Editing a nanobody against an actinomycete acyl carrier protein

The starting design is a 115-residue nanobody that sits against a helical face and an adjoining loop of its target, an acyl carrier protein from Actinomycetes. All structures and binding outcomes here are computed predictions, and none is an experimental measurement.

Target sequence: MPAADPSLSTRLRGMSAGERERLLLDVVTECTSSVLGYHDPAELEPDLTFPEAGVDSLTATEIRGRIAARIGVPVPRARFDAGTTLAEAAVILAALVAEAHEASDV

Starting nanobody sequence: QVQLQESGGGLVQPGGSLRLSCAASGSVSGLGWVGWYRQPPGKQREWVATIGVLGTITYADSVKGRFAISRDNAKNTVYLQMNDLKPEDTAVYYCNARYFLERSWGQGTQVTVSS

Residues are numbered sequentially along each chain, not by an antibody scheme. In CDR2, the nanobody's Val53 and Leu54 rest on the target helix around Val27, while the backbone from Val53 to Thr56 hydrogen-bonds to target Glu30. In CDR1, Trp33 lies against target Asp26 and Ala42. In CDR3, Arg98 meets target Leu25 and Pro46, and Tyr99 meets target Arg22. The framework residues Tyr37 and Trp47 cover the target loop around Asp40. Each trial edits the best design so far, called the incumbent, and is judged against it.

Trial 1 makes G52N in CDR2, and predicted binding is greatly reduced. Gly52 only grazes target Glu30, and the variant cannot be placed reliably on the target. Asparagine may disturb the loop or crowd its neighbours in this design, but the contacts do not establish a cause.

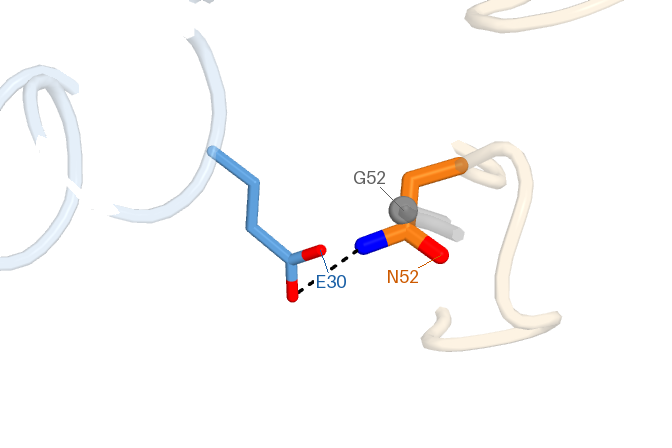
G52N beside target Glu30, with the old residue in gray, the new side chain in orange and target residues in blue. Here and below, any dashes link polar atoms that lie close in one sampled model; a bond that most other predictions lack is treated as absent in the text.

Trial 2 combines Y99I and R103K in CDR3 and is predicted to be neutral. Ile99 lies against target Arg22 as the tyrosine did, so this contact does not require a ring. Arg103 only skimmed target Ala42, whereas Lys103 forms a salt bridge with target Glu45. Nanobody Arg98 gains contact with target Thr29, but Ser29 in CDR1 loses its hydrogen bond to target Glu19. Neither edit is kept.

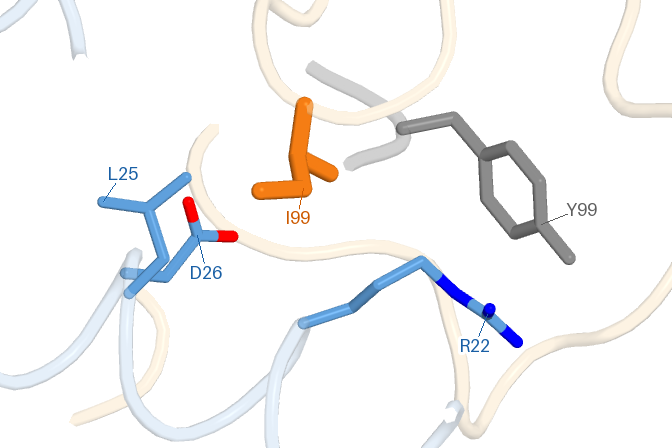
Y99I with target Arg22, Leu25 and Asp26.

Trial 3, L101W in CDR3, leaves predicted binding essentially unchanged. The leucine brushes target Leu25, Pro46 and Ala87, and the broader tryptophan settles against Pro46. Nanobody Arg98 gains a hydrogen bond to the backbone of target Leu44, while the backbone of nanobody Gly30 loses its bond to target Arg22. These changes may offset each other, and the incumbent stays.

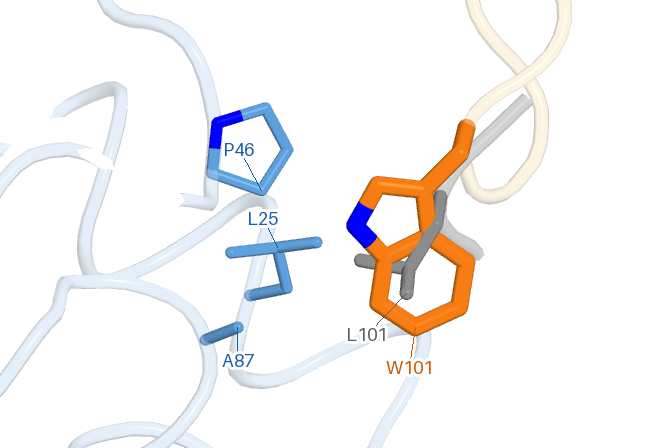
L101W with target Leu25, Pro46 and Ala87.

Trial 4 makes G52R, and the predicted effect is strongly negative. A long, charged side chain replaces the glycine, and no dependable complex emerges. Arginine might seem a natural partner for target Glu30, which the glycine grazes, but opposite charges help only if the geometry lets them meet.

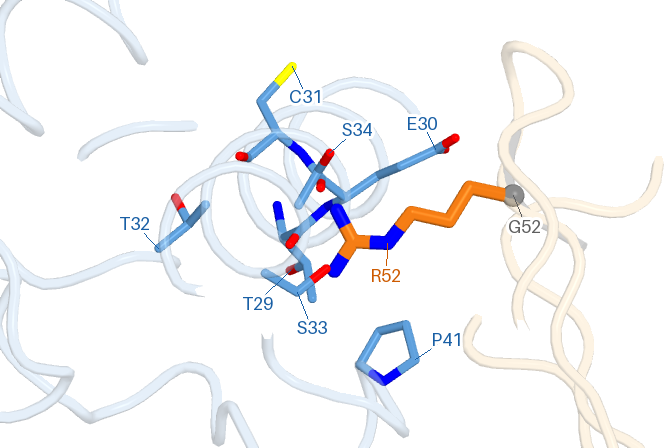
G52R laid onto the incumbent's pose, with target Thr29 through Ser34 and Pro41.

With L31Q in CDR1, trial 5 is predicted to bind worse. Leu31 makes only light contact with target Arg11 and Arg22, and the glutamine variant's placement is uncertain. Such light contacts do not explain the loss, although a nonpolar residue here may help CDR1 hold its shape.

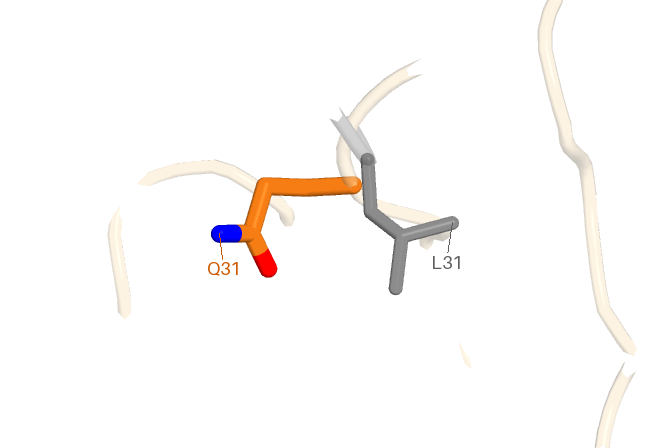
L31Q, with no target residue near enough to be drawn.

Trial 6 pairs L54G in CDR2 with Y99F in CDR3, and the variant is much less likely to bind, by the model. In the incumbent, Leu54 rests on target Val27, Glu30 and Arg70, with backbone hydrogen bonds to Glu30 and Arg70, while Tyr99 leans on target Arg22. The variant has no reliable pose, and this trial alone cannot apportion the loss between the edits.

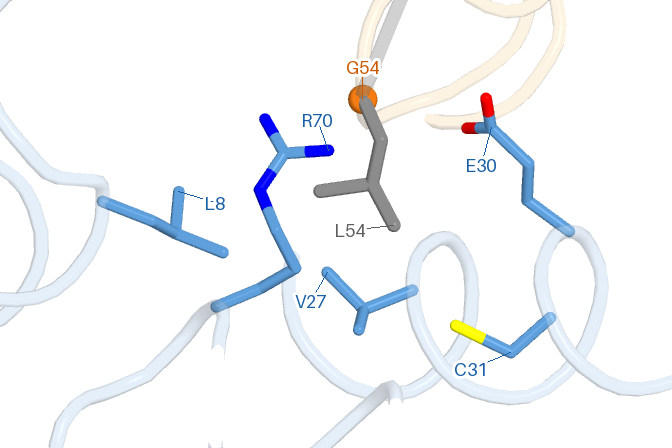
L54G laid onto the incumbent's pose, with target Leu8, Val27, Glu30, Cys31 and Arg70.

Trial 7 makes L54G alone, which is predicted to be strongly deleterious. Again no pose can be trusted, so this edit is sufficient to account for the preceding result. Glycine removes the nonpolar side chain that covers target Val27, and it probably also loosens the stretch of backbone that holds target Glu30.

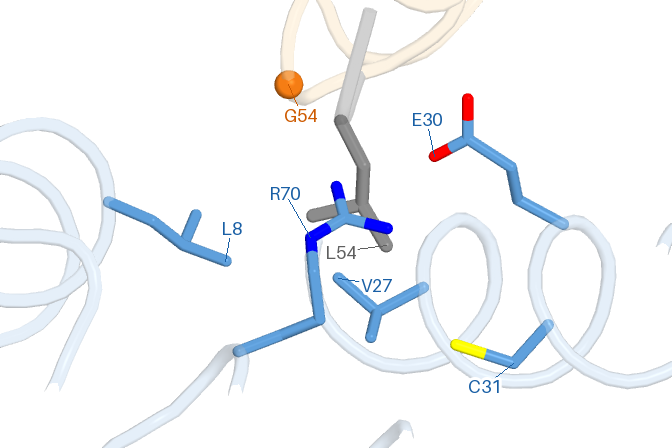
L54G with target Leu8, Val27, Glu30, Cys31 and Arg70.

In trial 8, T58N in CDR2 has little effect on predicted binding. Thr58 hydrogen-bonds to the backbone of target His39, whereas asparagine hardly reaches that residue. The bond appears dispensable in this design, but the edit offers no gain and is set aside.

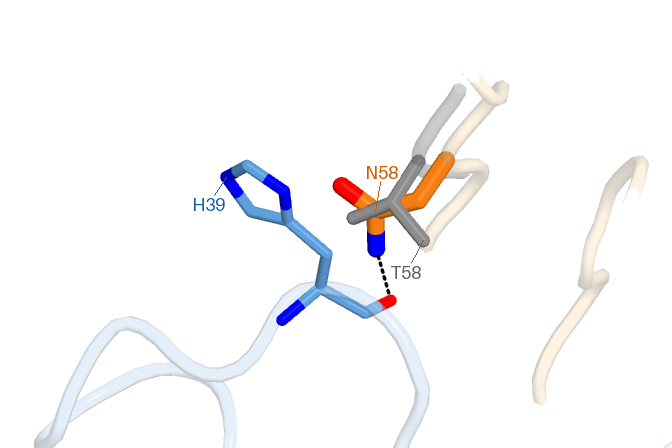
T58N beside target His39.

Trial 9 joins G52S with Y99N, and predicted binding is reduced. The incumbent has Gly52 near target Glu30 and Tyr99 against target Arg22, but the variant gives no credible pose for comparison. Isoleucine was tolerated at nanobody position 99, so the small, polar asparagine may offer too little packing surface. The serine could equally be responsible.

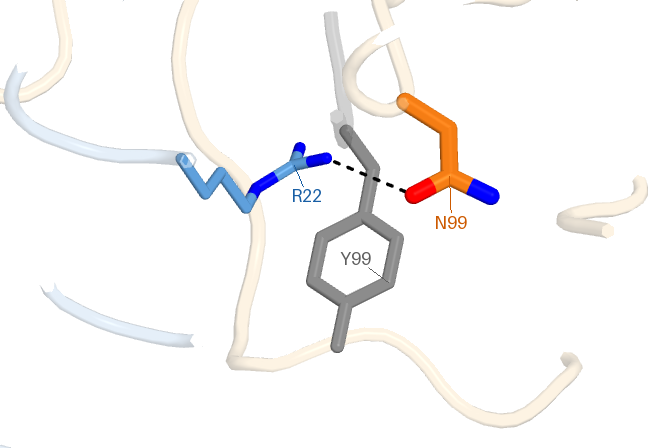
Y99N beside target Arg22.

Trial 10 makes R103K by itself, and the edit is predicted to be neutral. The arginine's slight contact with target Ala42 gives way to a lysine with no lasting partner, and nanobody Gly30 loses its backbone hydrogen bond to target Arg22. The salt bridge of trial 2 does not recur, which suggests it is not a dependable feature of this lysine.

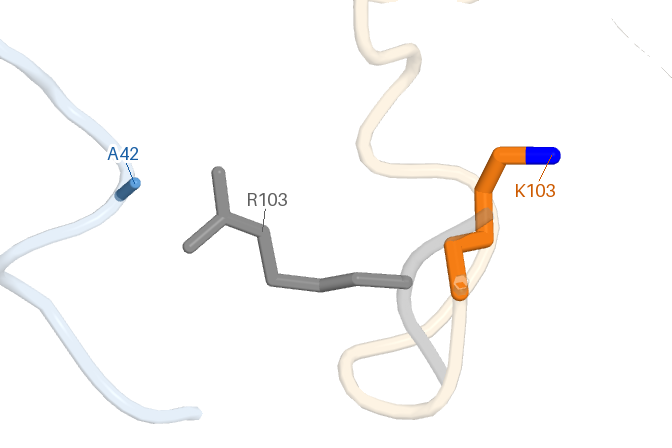
R103K near target Ala42.

Trial 11, R103F, is predicted to bind about as well as the incumbent. Phenylalanine makes no persistent contact with Ala42 or any other target residue. Because charged and aromatic side chains fare alike, nanobody position 103 seems to contribute little. The starting design is still the incumbent.

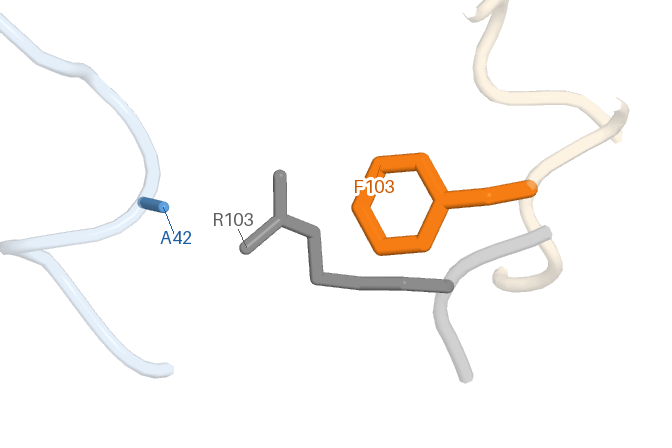
R103F near target Ala42.

Trial 12 combines W33I in CDR1 with F100Y in CDR3, and predicted binding is improved. Trp33 lay against target Asp26 and Ala42, whereas the smaller, branched isoleucine fits among Asp26, Thr29, Glu30 and Pro41. Phe100 only skirted the target, but Tyr100 rests on target Glu21, Arg22 and Leu25 and hydrogen-bonds to Glu21, as its added hydroxyl allows.

Nanobody Arg98 also gains a salt bridge with target Asp26, contact with Thr29 and a hydrogen bond to the backbone of Leu44, although nanobody Ser29 loses its bond to target Glu19. Removing the bulky tryptophan may let CDR3 settle closer, but neither edit is tested alone. Both are carried forward in the new incumbent.

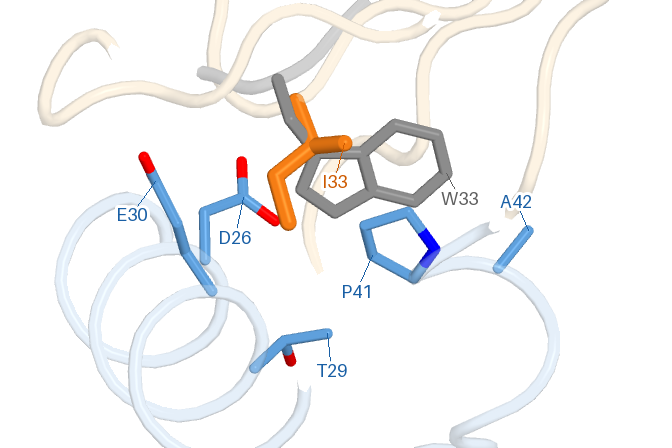
W33I with target Asp26, Thr29, Glu30, Pro41 and Ala42.

Trial 13 makes V53I and L54N in CDR2, with a large negative predicted effect. Val53 sits on target Leu23, Asp26 and Val27, and Leu54 continues that cover across Val27 to Arg70. The variant cannot be positioned with confidence. A polar residue at 54 plausibly gives up nonpolar packing, as glycine would, but the extra bulk at 53 may also matter.

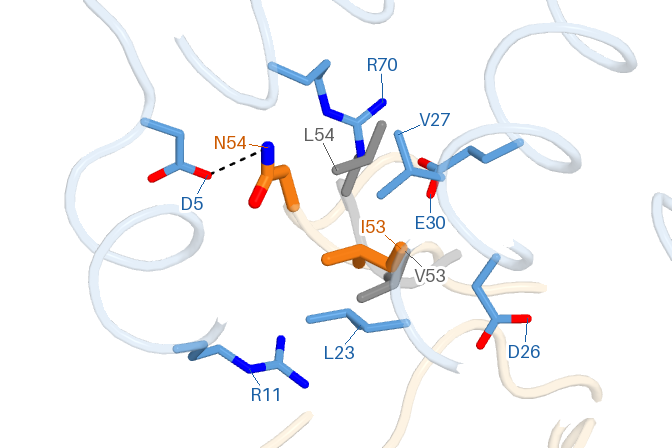
V53I and L54N with target residues including Leu23, Asp26, Val27, Glu30 and Arg70.

Trial 14, G32S in CDR1, is predicted to be beneficial. Gly32 lightly touches target Asp26, and serine makes only glancing contact with Asp26 and Arg22. Next door, the backbone of nanobody Leu31 gains a hydrogen bond to target Arg22, while nanobody Ile33 loses contact with target Glu30. Serine may therefore act indirectly, by steadying the loop. This variant becomes the incumbent.

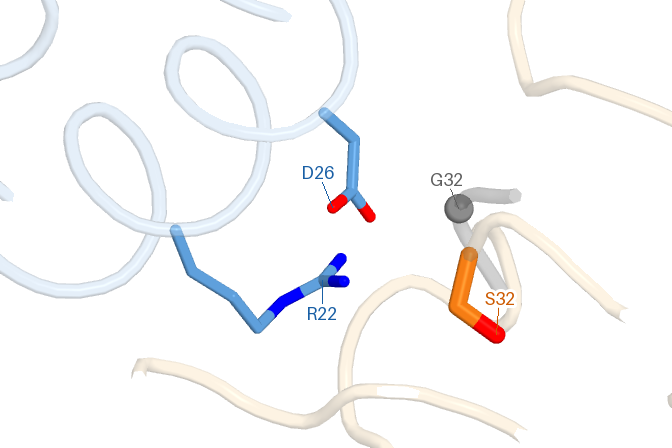
G32S with target Arg22 and Asp26.

Trial 15 makes G52Y, and the variant is predicted to bind better. Where glycine grazed target Glu30, the tyrosine lies against Glu30, Ser33 and Pro41 and hydrogen-bonds to the backbone of His39. Packing is also gained between nanobody Leu54 and target Leu8, and between nanobody Ile33 and target Pro41. Hydrogen bonds are lost from the Ile33 backbone to target Asp26 and from nanobody Arg103 to the backbone of target Ala42. The edit is kept.

The earlier losses at position 52 thus do not mean that glycine is required. Tyrosine may suit this surface because it combines a flat ring with a polar tip. However, asparagine, arginine and serine were all tried with Trp33 still in the nanobody, so the intervening edits may also have made room.

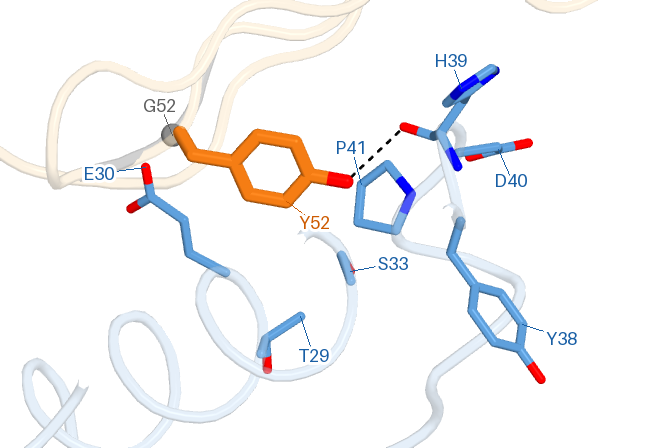
G52Y with target residues including Glu30, Ser33, His39 and Pro41.

In trial 16, L54F sharply reduces predicted binding. Phenylalanine touches target Leu8, Val27, Glu30 and Arg70 just as leucine does, but its backbone no longer hydrogen-bonds to Arg70. Nanobody Val53 also loses contact with target Val27, and nanobody Gly55 loses its backbone bond to target Glu30. The larger, rigid ring seems to displace CDR2, suggesting that shape matters here as well as nonpolar character. Leu54 stays.

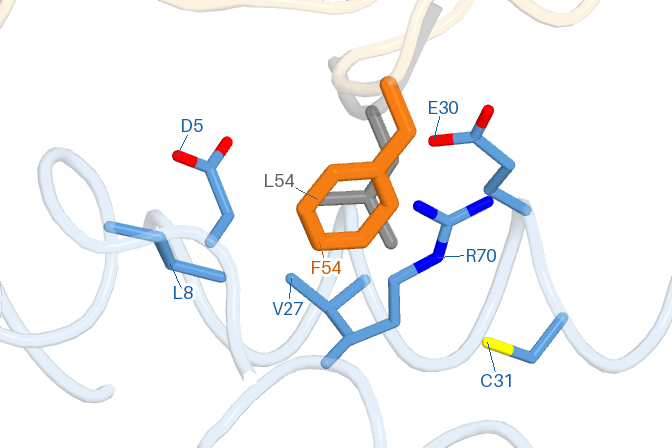
L54F with target Asp5, Leu8, Val27, Glu30, Cys31 and Arg70.

The best design overall is that of trial 15, carrying G32S, W33I, G52Y and F100Y. It is predicted to bind far better than the starting design, and its interface is modelled with confidence.

Final nanobody sequence: QVQLQESGGGLVQPGGSLRLSCAASGSVSGLSIVGWYRQPPGKQREWVATIYVLGTITYADSVKGRFAISRDNAKNTVYLQMNDLKPEDTAVYYCNARYYLERSWGQGTQVTVSS

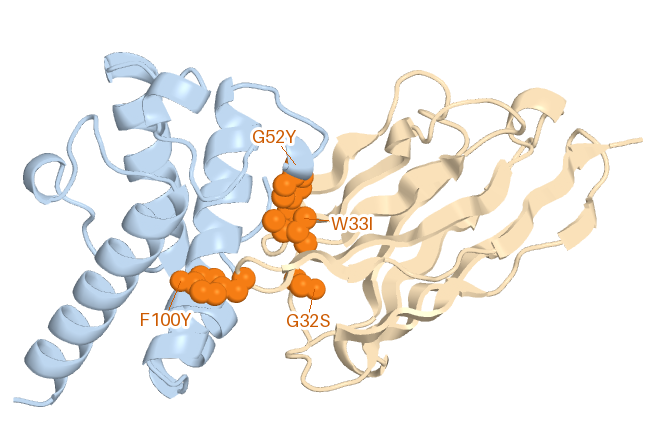
The final complex, with the target in pale blue, the nanobody in pale orange and the side chains that differ from the start as orange spheres.

Against this target, the predictions favor a CDR2 whose backbone holds target Glu30 while aliphatic side chains, Val53 and Leu54, cover the patch around target Val27. They favor serine at nanobody position 32 and, as a pair, a compact isoleucine at 33 and a tyrosine at 100 that reaches target Glu21. In that setting, nanobody Arg98 pairs with target Asp26, and a tyrosine at 52 usefully spans the target's helix and loop. Framework Tyr37 and Trp47 remain against that loop, although no trial tests them.

The predictions disfavor glycine or phenylalanine at nanobody position 54, the combination of Ile53 and Asn54, and, at least in the starting design, glutamine at 31 and asparagine or arginine at 52. The substitutions tried at 58, 101 and 103 make little predicted difference.